# Fitting a minibinder to the helical face of a NifU family protein

This site on a NifU family protein from an Anaerolineae bacterium mixes oily methionine, isoleucine and leucine side chains with tyrosines and polar glutamines. A binder must cover the nonpolar surface without leaving polar groups cut off from both water and hydrogen-bond partners.

Target sequence: MNDQTTPIPDLTVEQLVDLISHQIEVSHGGWVEFVEYDGKTLQVRLQGACVGCPMSQYTLAMGIGQTVKQYFPELEFVQAVP

Starting minibinder, 83 residues: SNLDIFEEEVEEIEREIERAKSPEEVMERLMDFMDRAYKAVKSDEDRRSLIRIFRRLRDALERRGFHHAAIGLSPHIFVLERQ

The two are predicted to dock like this:
């Protein structure tokens, strides 16, 4: 299996979050760590510039949640964990 | 492309961004639009049109100074371009 070159539709939720996190890191200086996905709720941990930022809900809901939902439509909630 | 039906709405959203006093005023409208626009993508041409629309909206957010909200569009553009 070649995860680094896997097309988006073949990625797992964790792999997709890792790709999104990389994009956020290069453009914003924060990153997102995958914690858990149970098929409905995605739990992530915000790091770097994302920690404590009042704007983190936009990163979480739009940057992570909507992006993942396009490929995993069962996703219902995204939440940050400490 | 199938995304042509959204051109007037995109222009309206751009105007809403320009006059908004905070990103909260436009976020629900923007996220609702994005969900509907994704559903219209059926071809590679549609995907390229969606990328252009998201870049326009990100540019509008950046011009208004809503930099953190603009970052929220970057993952979408990145993932669509990788297809």

All structures here are computed, and each change is judged by how a model rates the predicted interface, not by measurement.

The binder's second helix lies along the target from Tyr58 to Gln70. Its fourth helix meets that stretch too, as well as target residues from Leu19 to His28. Each candidate makes one change to the template, meaning the best design so far.

## The two contact helices

Binder Met34Lys sharply decreases predicted affinity. The methionine rests against target Met62, whereas the lysine candidate has no reliable placement on the target. Both side chains are long and flexible, so the likely problem is a charge in a nonpolar contact.

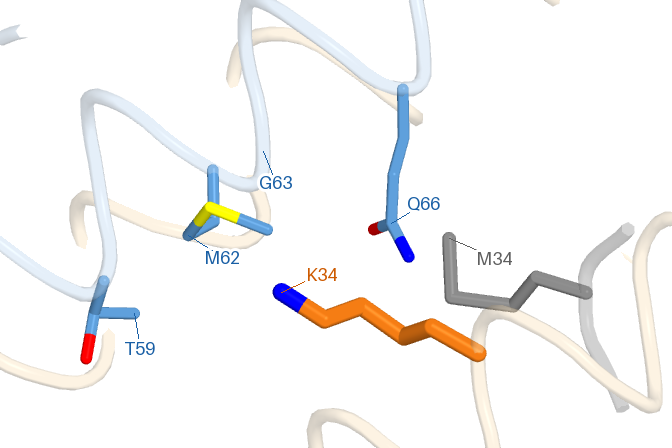
Met34Lys near target Thr59, Met62, Gly63 and Gln66, with the old side chain gray, the new one orange and target residues blue. Dashes in these pictures mark polar contacts in a single prediction; a bond that most other predictions lack is treated as absent in the text.

With binder Tyr38Phe, predicted affinity falls steeply. The tyrosine lies against target Gln70, and without its hydroxyl the binding arrangement becomes uncertain. The hydroxyl may suit this polar neighbor, although no specific hydrogen bond accounts for the loss.

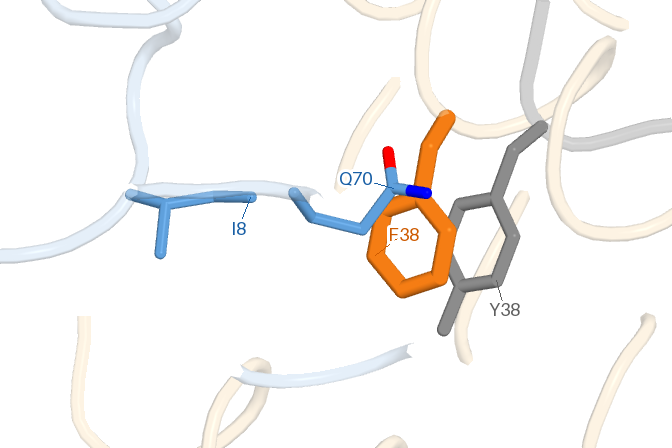
Tyr38Phe with target Ile8 and Gln70.

Binder Pro75Asp brings a large decrease in predicted affinity. Proline nestles against target Ile20 and Gly63, while aspartate yields no dependable complex. A carboxylate here would probably shed water without finding a compensating partner.

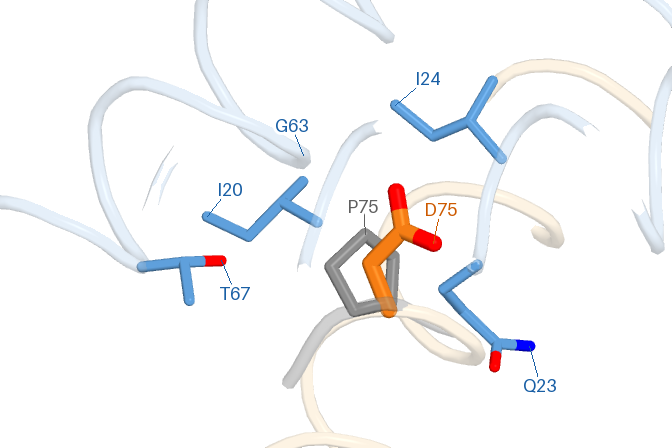
Pro75Asp laid onto the template's pose, near target Ile20, Ile24 and Gly63.

Predicted affinity drops greatly for binder Tyr38Gln. Glutamine could in principle hydrogen-bond to target Gln70, the tyrosine's neighbor, yet the model cannot settle on a complex. Together with the phenylalanine result, this suggests that neither a ring nor a polar group alone replaces tyrosine.

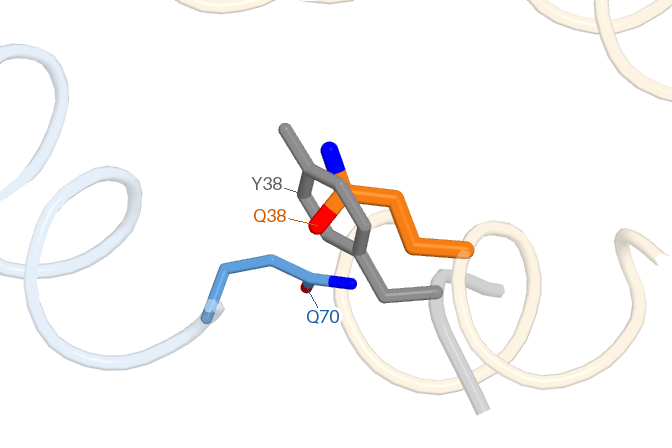
Tyr38Gln beside target Gln70.

Binder Phe78Trp decreases predicted affinity. Phenylalanine covers target Leu19 and Gln23, but with tryptophan the docking is too uncertain to assign contacts. The double ring may be too bulky for this patch.

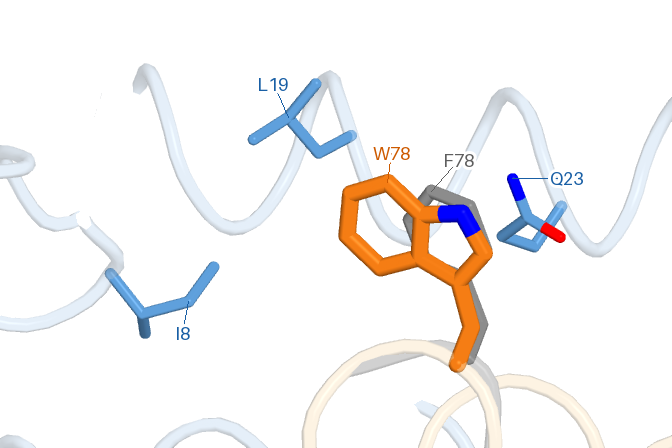
Phe78Trp with target Ile8, Leu19 and Gln23.

For binder Ile71Arg, the decrease in predicted affinity is large. Isoleucine leans on target His28, and arginine leaves the binder without a well-defined position. A compact nonpolar group probably suits the histidine ring better than a long, charged one.

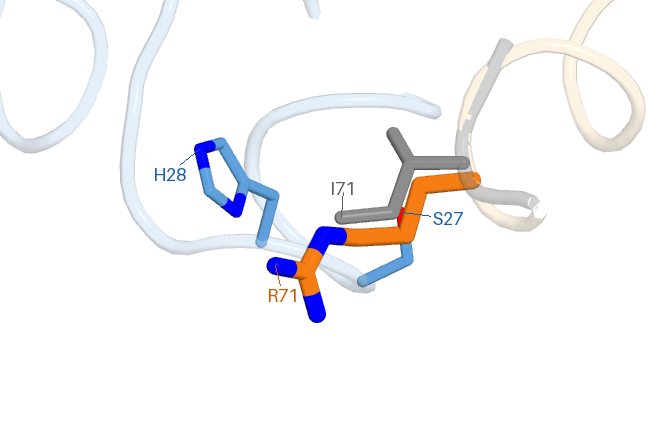
Ile71Arg laid onto the template's pose, beside target Ser27 and His28.

## The start of the second helix and its preceding loop

Binder Lys21Glu leaves predicted affinity essentially unchanged. Neither side chain keeps a contact with the target from this loop, which plausibly explains why reversing the charge matters little. The starting design remains the template.

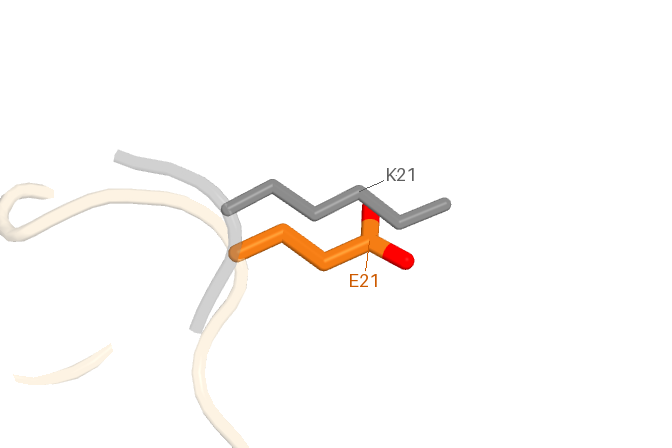
Lys21Glu, with no target residue close enough to draw.

Binder Met27Phe greatly increases predicted affinity. Methionine touches target Tyr58 and Met62. Phenylalanine keeps both, reaches target Gln57 and adds a backbone hydrogen bond with Tyr58. Its ring cannot supply that bond, but a broad, rigid side chain may seat the helix more snugly. This candidate becomes the template.

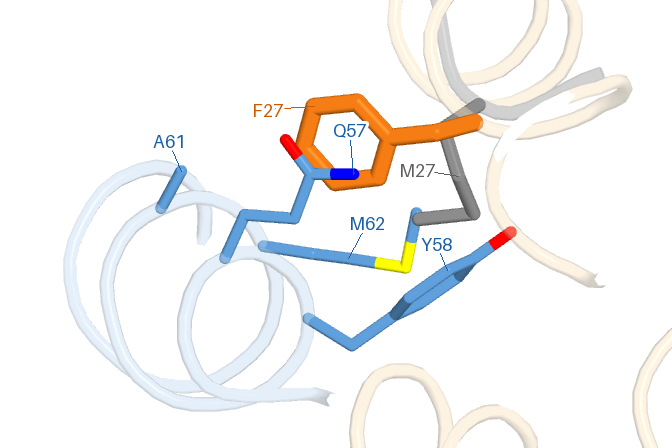
Met27Phe among target Gln57, Tyr58, Ala61 and Met62.

## The fourth helix beside target Leu19 and Ile20

Predicted affinity decreases with binder Pro75Ile. Isoleucine retains the proline's contacts with target Ile20, Ile24 and Gly63 and adds Thr67. The contacts therefore do not explain the loss: touching more residues need not mean fitting better.

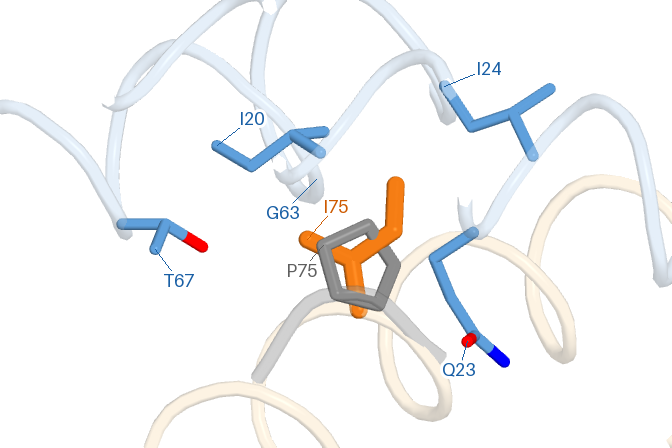
Pro75Ile near target Ile20, Ile24, Gly63 and Thr67.

Binder Arg82Leu increases predicted affinity. In the template the arginine lies against target Ile8, whereas leucine only grazes target Leu19. So faint a contact explains little, and the gain may instead come from removing a flexible, charged group near nonpolar residues. Leu82 joins Phe27 in the template.

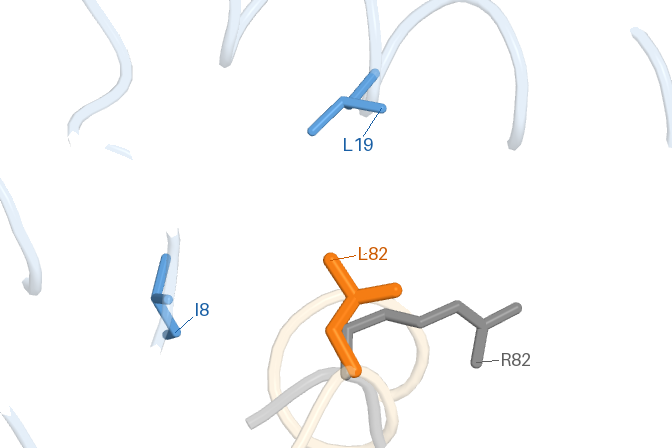
Arg82Leu with target Ile8 and Leu19.

After binder Phe78Tyr, predicted affinity holds about steady. Either ring covers target Leu19 and Gln23, so the position appears to tolerate a hydroxyl more readily than tryptophan's extra ring. The template keeps phenylalanine.

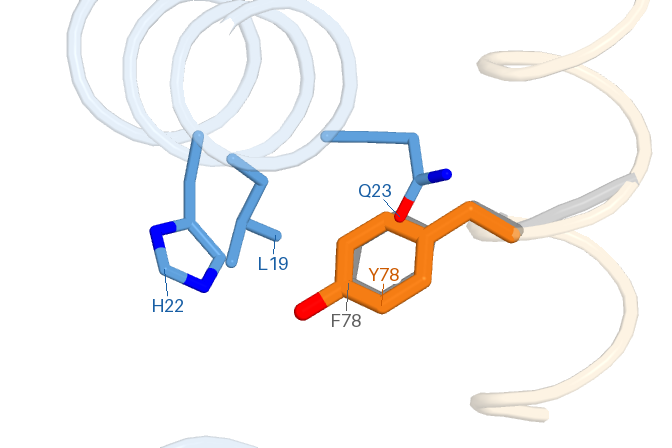
Phe78Tyr beside target Leu19, His22 and Gln23.

Binder Pro75Asn causes a steep decrease in predicted affinity. The proline's fit against target Ile20 and Gly63 gives way to an unreliable complex. Since asparagine is neutral, charge alone is unlikely to explain the earlier aspartate result.

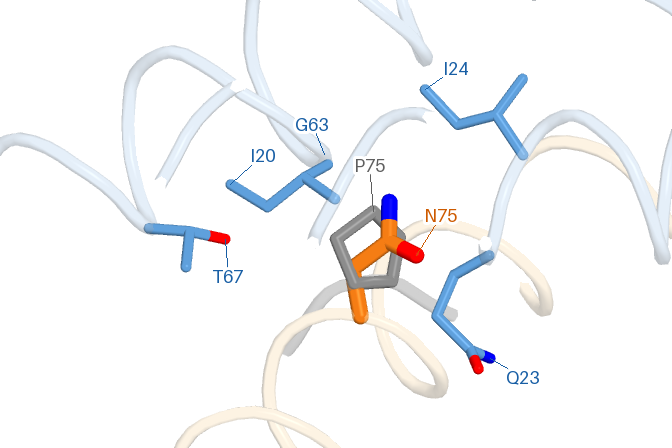
Pro75Asn near target Ile20, Gln23, Ile24 and Gly63.

## The surface around target Tyr58 and Met62

The binder reversion Phe27Met decreases predicted affinity. Methionine still meets target Tyr58 and Met62 but gives up Gln57 and the backbone hydrogen bond. Target Tyr58 also loses a backbone hydrogen bond with binder Pro23 and its contact with binder Leu30, while gaining a hydrogen bond with binder Glu24. Phe27 thus seems to organize its neighbors around Tyr58, and it stays.

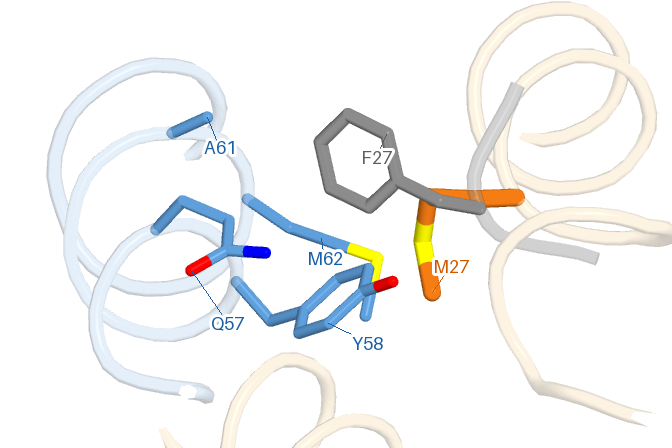
Phe27Met among target Gln57, Tyr58, Ala61 and Met62.

With binder Leu30Trp, predicted affinity decreases sharply. Leucine fits against target Tyr58 and Met62, but no trustworthy arrangement emerges for tryptophan. Crowding is a likely cause, even though the same target residues accommodate a ring one helical turn away.

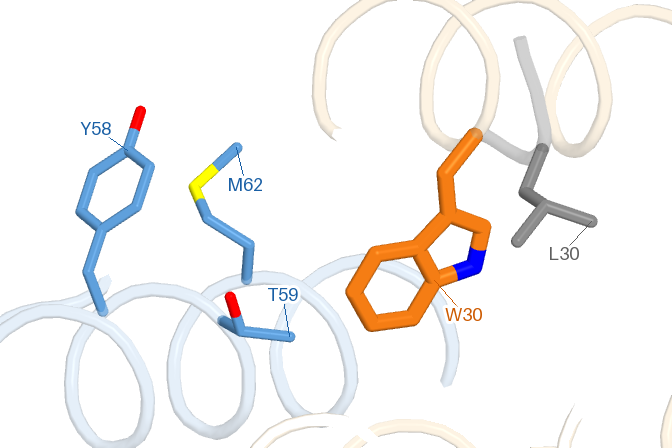
Leu30Trp with target Tyr58, Thr59 and Met62.

## The middle of the fourth helix

Binder Pro75Val greatly decreases predicted affinity. Valine keeps target Ile20 and Gly63 and also meets Ile24 and Thr67. Elsewhere, binder Glu24 and His68 gain hydrogen bonds to target Tyr58 and His28, respectively. However, binder Pro23 and Phe27 lose their backbone hydrogen bonds with Tyr58, and Phe27 parts from target Gln57. A change on one helix may therefore shift how the other sits.

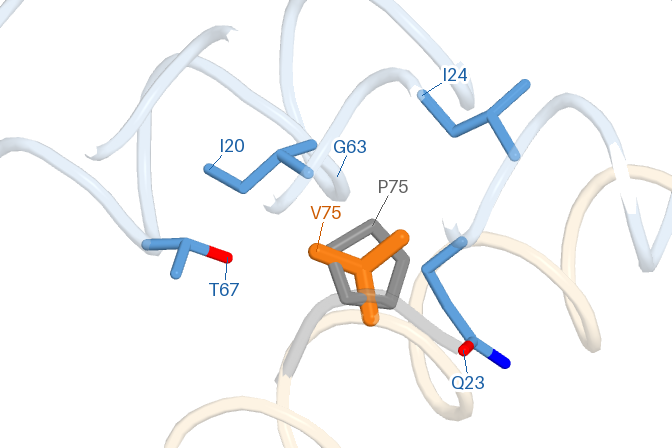
Pro75Val near target Ile20, Ile24, Gly63 and Thr67.

Predicted affinity increases with binder Ser74Gly. Serine and glycine each only brush target Gln23, but nearby binder His76 gains a packing contact with target Met62. Although glycine usually destabilizes helices, removing the side chain may let this one settle closer. The change is carried forward.

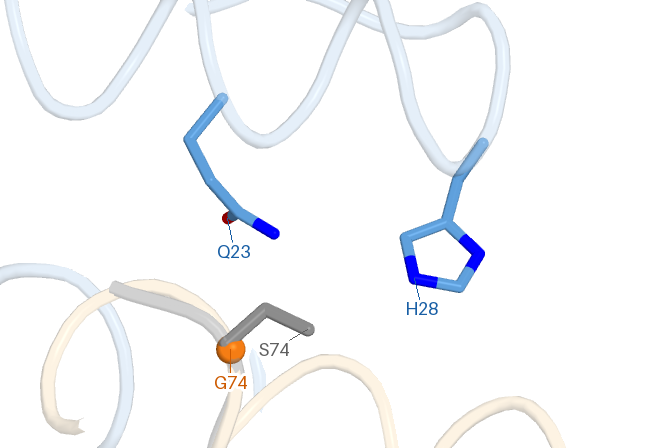
Ser74Gly beside target Gln23 and His28.

## The whole interface

The best design combines Met27Phe, Ser74Gly and Arg82Leu. Its predicted affinity is far higher than that of the starting design, and its interface is modelled with confidence.

Final sequence: SNLDIFEEEVEEIEREIERAKSPEEVFERLMDFMDRAYKAVKSDEDRRSLIRIFRRLRDALERRGFHHAAIGLGPHIFVLELQ

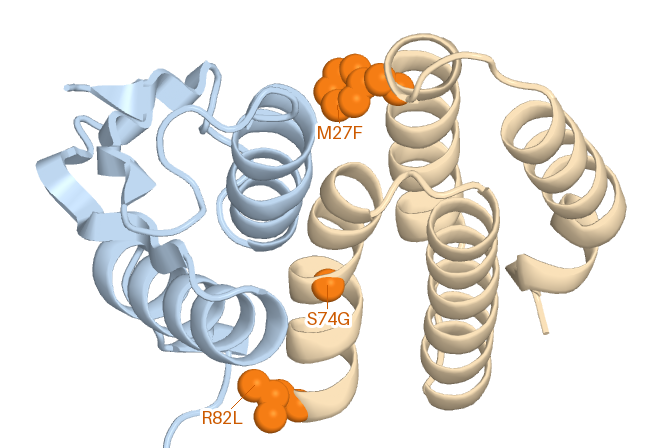
The final complex, with the target pale blue, the binder pale orange and side chains that differ from the start as orange spheres.

On the binder's second helix, the predictions favor a nonpolar cluster around target Tyr58 and Met62: phenylalanine at 27, leucine at 30 and methionine at 34. Tyrosine is preferred at binder position 38, beside target Gln70. On the fourth helix they favor isoleucine at 71, glycine at 74, proline at 75, a single aromatic ring at 78 and leucine over arginine at 82.

Binder Met31, Asp35 and His76 hydrogen-bond with target Gln66 in the model, while binder Val79 and Gln83 cover target Ile8 and Tyr71. These positions are never varied, so the case for keeping them rests on contacts alone.

The predictions disfavor positive charge at binder positions 34 and 71, tryptophan at 30 and 78, and the loss of either ring or hydroxyl at 38. They also disfavor every replacement tried for binder Pro75, whether charged, polar or nonpolar.